# Minibinder design against a Nocardia MT1864/Rv1816-like regulator

The target was the HTH-type transcriptional regulator MT1864/Rv1816-like C-terminal domain-containing protein from Nocardia.

Target sequence: MRGFADLGARFAVHDNEIPRVRIDRMAGEYIDFAAQRPEMFTPMFRHDLLQGSGENLRRKTIPIYRSWADLVAGCVPDRAEERAFGLWTNLHGIATLVANGSVELIAPGIDPNRLALRTVAQHLAD

Starting binder sequence: MITEEQFDAIFEEEADLAYDGAKALTDDPEIVQRLFDALYESLDEIFSFFRELLKEKLEALANN

Predicted starting complex, target first:
């Protein structure tokens, strides 16, 4: 529960930025959260999404995801829902590898924020 | 309503983008492959989760 509140607060800080800049910063905040609070990040996805008390999932994740999808549509309206979902799955994969230490083990010295920003650019292309 | 074929196509596209991302970060093909394998495993887990949700939704519709 606290993990979703912390993540939501990090995302809310950037309300006045144009959508493209805000997406880049939100992607960075997602990666930074996984790096800084892996003990909150890891079970947040597994327990709250996968074990699915649908009430907790609905109350906490849908508004965050909807905000994300609205920003993607503000950048590129074409296939915005598909782009937003794909972008999130890839960012989540990066964040997961950050949280469990895999990025540092596999590719020491690689900045996962560079990968996240590239992923954003890939999904917003055109 | 998204079909299973469309869902699988999205998965394959996301896997391709993950590979391209890893390849852009380093010239070392071993690191590219290991990073991609780890990203692919995460994508596979996410897409498996949503495939189960899709099955539950289709079953709920069939029972109405």

All structures and binding outcomes were computed, and none was tested by experiment.

## E14L

The E14L variant was predicted to bind far worse than the starting sequence. Glu14, on the binder's first helix, had rested against target Gly86 and His123 and hydrogen-bonded to Asn90 and His123. With leucine, the binder could not be placed reliably. A branched hydrocarbon may have fitted this partly polar site poorly.

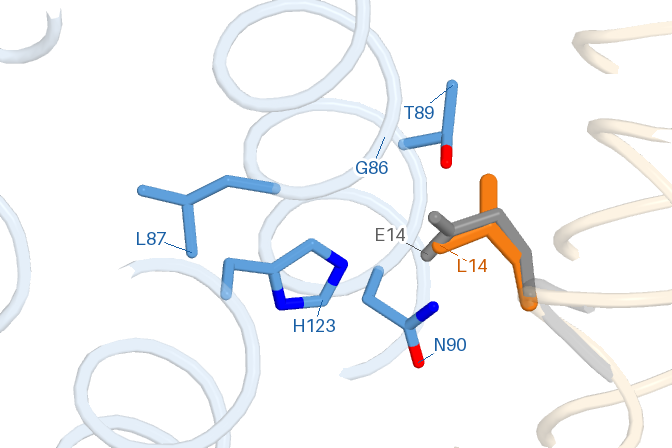
E14L overlaid on the parent pose near target Gly86, Asn90 and His123, with the old side chain gray, the new one orange and target residues blue. Only one of the repeated predictions is pictured each time, with dashes for its possible hydrogen bonds; the text follows the consensus of the predictions, so the two can differ.

## A38Y

A38Y brought a large predicted loss. Ala38, on the binder's second helix, had sat against target Leu97, and the variant had no dependable binding mode. The tyrosine ring probably needed more room than the site offered.

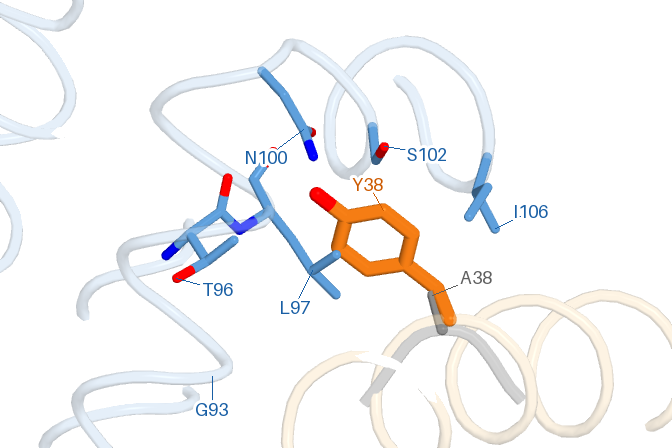
A38Y overlaid on the parent pose near target Thr96, Leu97 and Ile106.

## E45A

Also on the second helix, E45A was predicted to be strongly deleterious. Binder Glu45 had made no consistent contact with the target, yet the modelled complex became uncertain without it. The contacts did not explain this result.

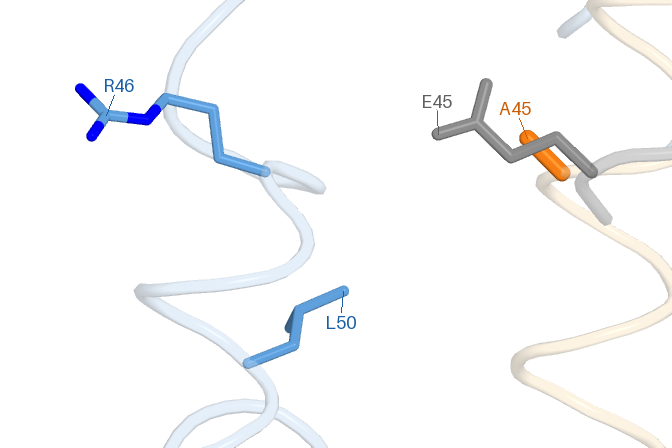
E45A with target Arg46 and Leu50.

## L17F

The first-helix substitution L17F was predicted to be beneficial and entered the parent sequence. Like leucine, phenylalanine lay against target Gln122 and His123 and kept a backbone hydrogen bond with Gln122. Since the partners were unchanged, the broader ring may simply have covered them better.

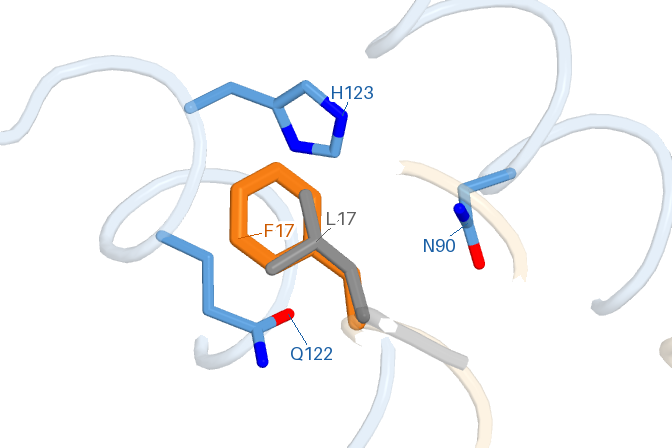
L17F beside target Asn90, Gln122 and His123.

## L35T

L35T scored far below the parent sequence. Binder Leu35 had only grazed target Leu97, Ile106 and Leu115, but threonine left no trustworthy pose. This smaller, polar, β-branched residue may have weakened the second helix or its hydrophobic packing.

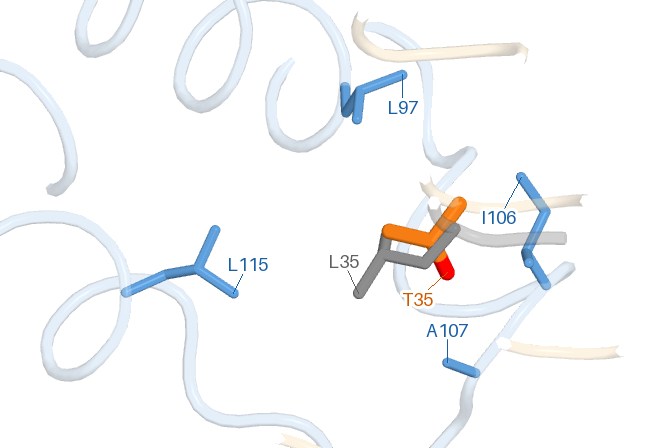
L35T among target Leu97, Ile106 and Leu115.

## F17D

F17D was predicted to be very harmful. Aspartate lost the backbone hydrogen bond with target Gln122 and only brushed Asn90, Gln122 and His123. A short, charged side chain seemed unable to replace the ring's packing surface.

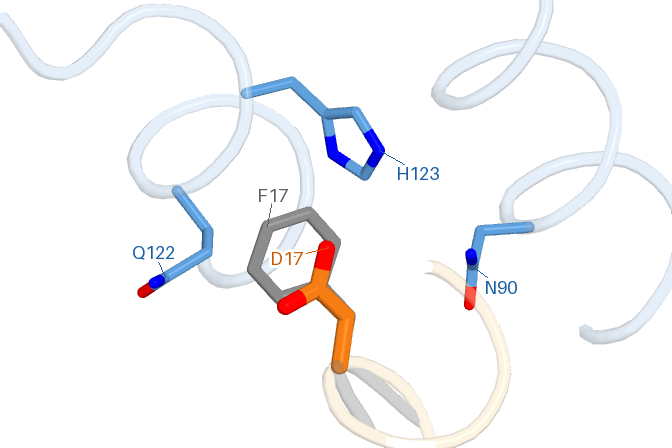
F17D beside target Asn90, Gln122 and His123.

## I46N

The I46N variant was predicted to bind worse. Binder Ile46 had contacted target Trp88, Thr89 and His92, whereas asparagine kept only His92, suggesting that this patch preferred a hydrophobic partner. The binder also shifted. Its Ser42 met target Gly93 and Leu97 and hydrogen-bonded to the Gly93 backbone, while its Leu39 left Gly93 and its Glu45 lost a salt bridge to target Arg46 present in this parent.

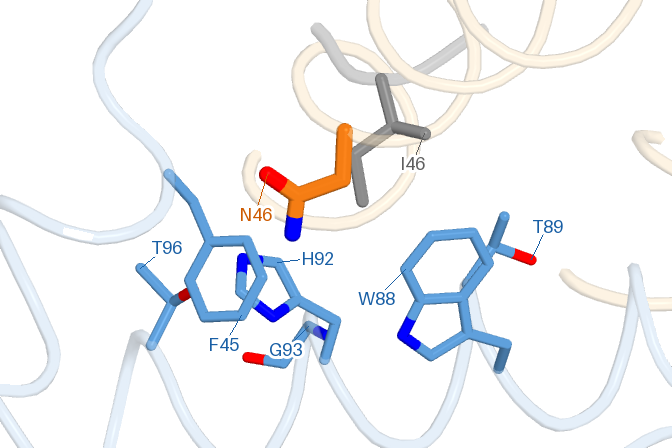
I46N near target Trp88, Thr89 and His92.

## A24Q

A24Q was predicted to be neutral and was not kept. On the first helix, glutamine preserved alanine's contact with target Arg118 and added a hydrogen bond to it. The cost of desolvating and ordering a flexible side chain may have cancelled that bond's value.

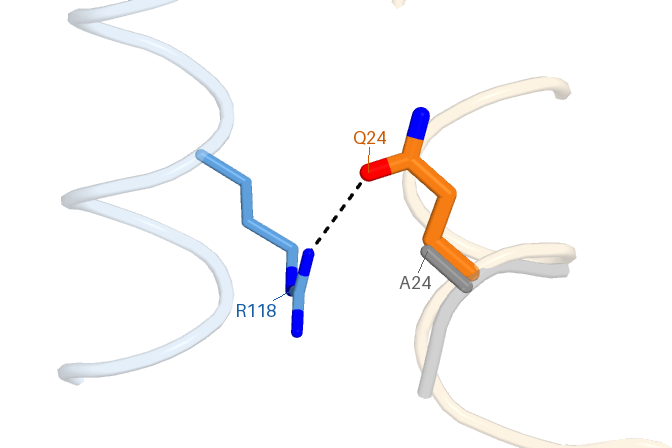
A24Q next to target Arg118.

## I10L

I10L gave a predicted gain and joined L17F in the parent sequence. This first-helix side chain switched from target Glu82 to Phe85, while binder Phe7 lost its contact with Phe85. An aromatic ring was plausibly a better partner for an aliphatic residue than a charged glutamate.

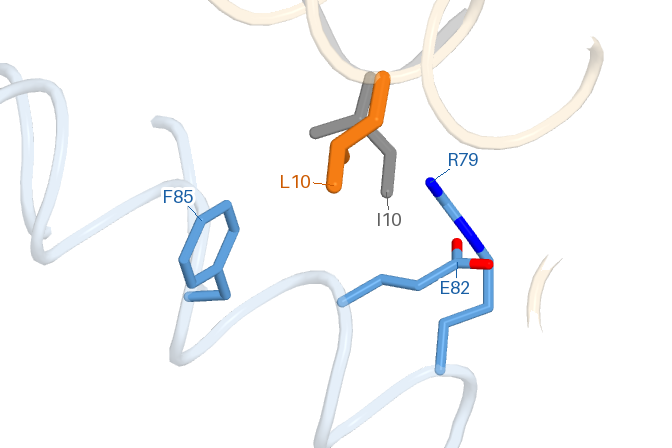
I10L with target Arg79, Glu82 and Phe85.

## I2M

The I2M variant scored about level with the parent sequence and was set aside. Ile2, in the binder's N-terminal loop, had lacked a stable target contact. Methionine reached target Glu82, and binder Phe7 regained target Phe85, but these contacts apparently added little.

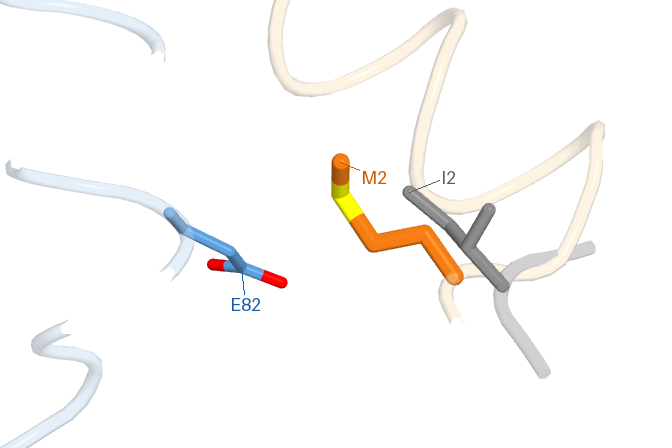
I2M next to target Glu82.

## R34F

R34F was predicted to be deleterious. Both side chains reached from the second helix to target Ile106, and binder Leu10 gained a contact with target Glu82, so the contacts offered no clear cause. The position may have been too exposed to favor a purely hydrophobic ring.

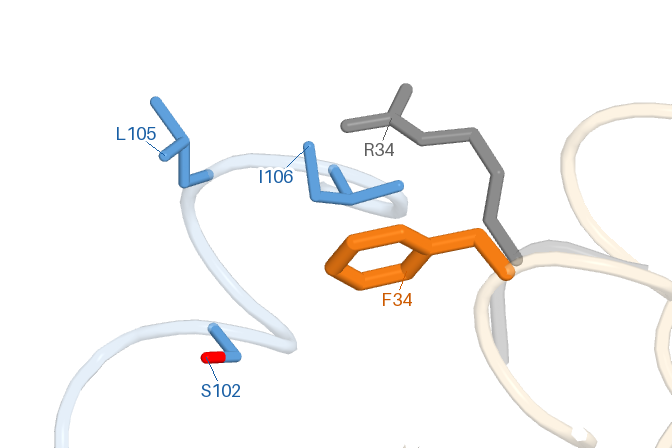
R34F near target Ser102, Leu105 and Ile106.

## E14R

E14R produced a large predicted loss. No reliable complex emerged once the binder's glutamate, with its hydrogen bonds to target Asn90 and His123, became arginine. The added length, the reversed charge or both could have been responsible.

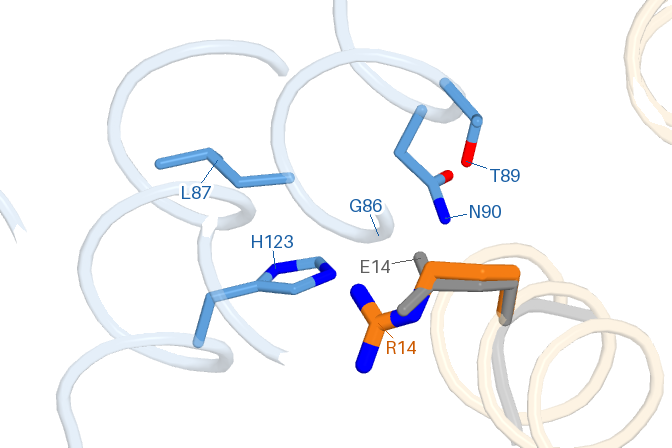
E14R overlaid on the parent pose near target Gly86, Asn90 and His123.

## F17E

With F17E, the binder was predicted to bind far worse. Glutamate still touched target Gln122 and formed a salt bridge with Arg118, and binder Phe7 regained target Phe85. However, the His123 contact and the backbone hydrogen bond with Gln122 disappeared. As with aspartate, charge appeared a poor replacement for nonpolar coverage.

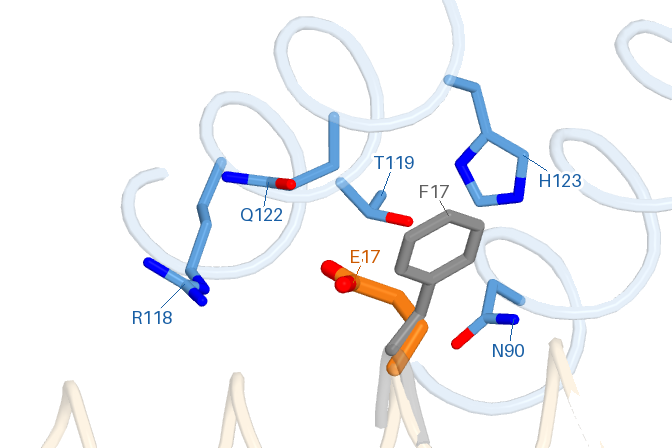
F17E among target Arg118, Gln122 and His123.

## F47A

F47A scored far below the parent sequence. Phe47, on the binder's second helix, had pressed against target Phe85 and Thr89, and the alanine variant could not be positioned with confidence. Removing the ring probably left a gap in the hydrophobic interface.

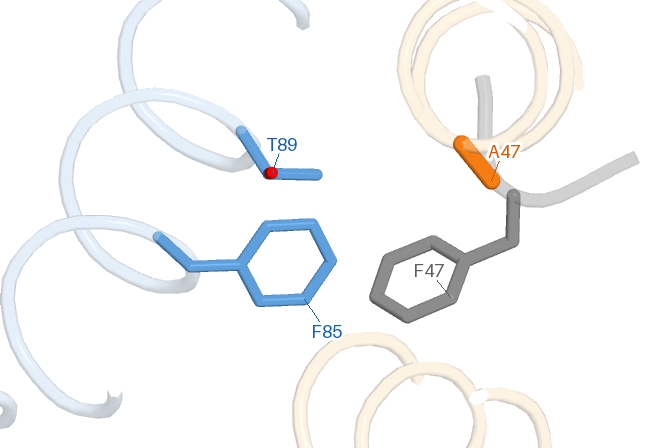
F47A beside target Phe85 and Thr89.

## E14M, L25M and S42R

Together, E14M, L25M and S42R were predicted to be neutral and were not carried forward. Binder Met14 lay against target Gly86, Asn90 and His123, keeping the backbone hydrogen bond with Asn90 but losing glutamate's other hydrogen bonds. Binder Met25 retained leucine's contacts with target Ile110, Arg114 and Leu115. Binder Arg42 covered target Gly93, Thr96 and Leu97, where serine had only skimmed the first two.

Elsewhere, binder Thr26 gained target Ile110, while binder Leu39 and Leu43 lost target Gly93 and Asn90, respectively. Flexible, unbranched methionine may have fitted position 14 better than leucine or the larger, charged arginine, or the other substitutions may have masked a loss.

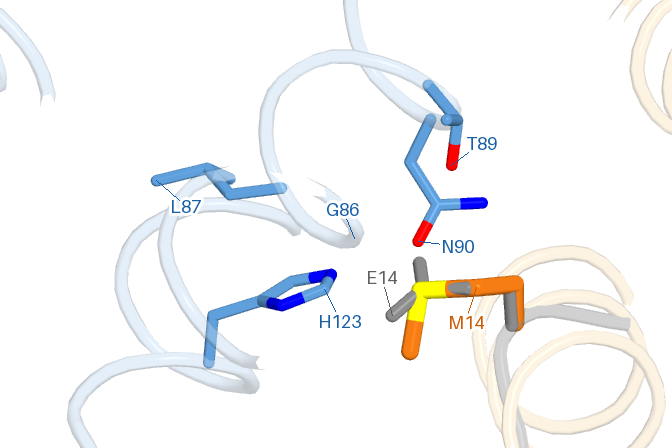
E14M near target Gly86, Asn90 and His123.

## I2M, D20Q and S42V

The combination of I2M, D20Q and S42V was predicted to be helpful, and all three were kept. Binder Met2 again reached target Glu82. Binder Gln20 had only a glancing contact with target Gln122, where aspartate had also brushed Arg118. Binder Val42 settled against target Gly93 and Thr96 more closely than serine had.

Because I2M alone had been neutral, the added nonpolar packing at position 42 was a plausible explanation. However, neither S42V nor D20Q was tested separately, so the gain belonged to the set.

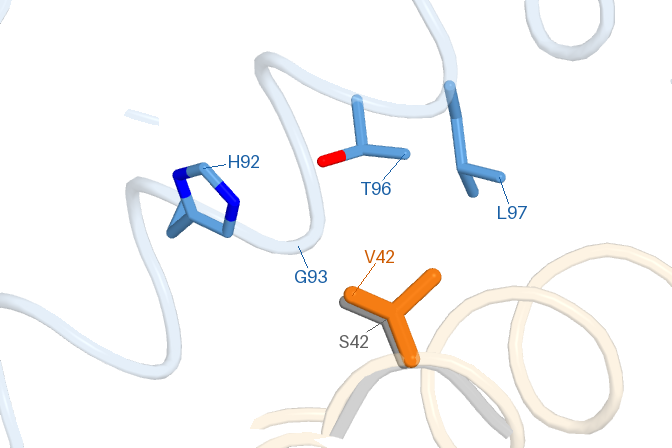
S42V among target His92, Gly93, Thr96 and Leu97.

## The best design and what the predictions favored

The best design carried I2M, I10L, L17F, D20Q and S42V. It was predicted to bind far better than the starting sequence, and its interface was modelled with confidence.

Final binder sequence: MMTEEQFDALFEEEADFAYQGAKALTDDPEIVQRLFDALYEVLDEIFSFFRELLKEKLEALANN

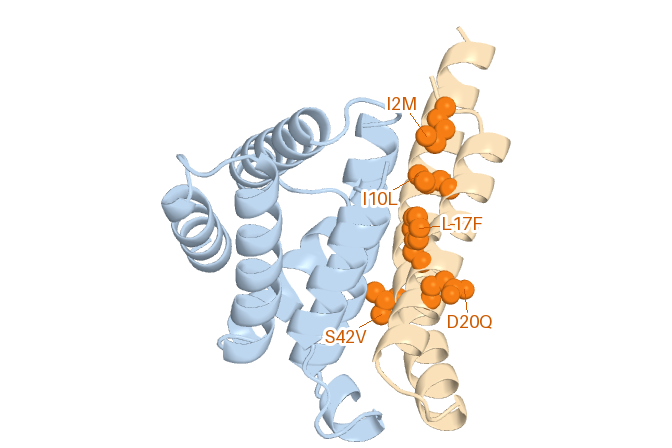
The whole final complex, with the target pale blue, the binder pale orange and the substituted side chains as orange spheres.

On the binder's first helix, the predictions favored leucine at position 10 against target Phe85 and an aromatic ring at 17 against Gln122 and His123. Glutamate was the best-supported choice at 14, hydrogen-bonding to target Asn90 and His123, although methionine was tolerated in one combination. Binder Leu25 covered target Ile110, Arg114 and Leu115, and binder Glu13, which was never varied, formed a salt bridge with target Arg79.

On the second helix, they favored a hydrophobic face with side chains sized to their sites: leucine at 35, a small residue at 38 against target Leu97, isoleucine at 46 against Trp88, Thr89 and His92, and phenylalanine at 47 against Phe85 and Thr89. Valine at 42 was supported only in combination. Binder Ile31, Leu39, Leu43, Phe49 and Phe50 completed this face but went untested.

The predictions disfavored leucine or arginine at binder position 14, acidic residues at 17, phenylalanine at 34, bulk at 38, smaller polar residues at 35 and 46, and alanine at 45 or 47. Overall, they rewarded well-fitted nonpolar packing more reliably than an added hydrogen bond or salt bridge to target Arg118.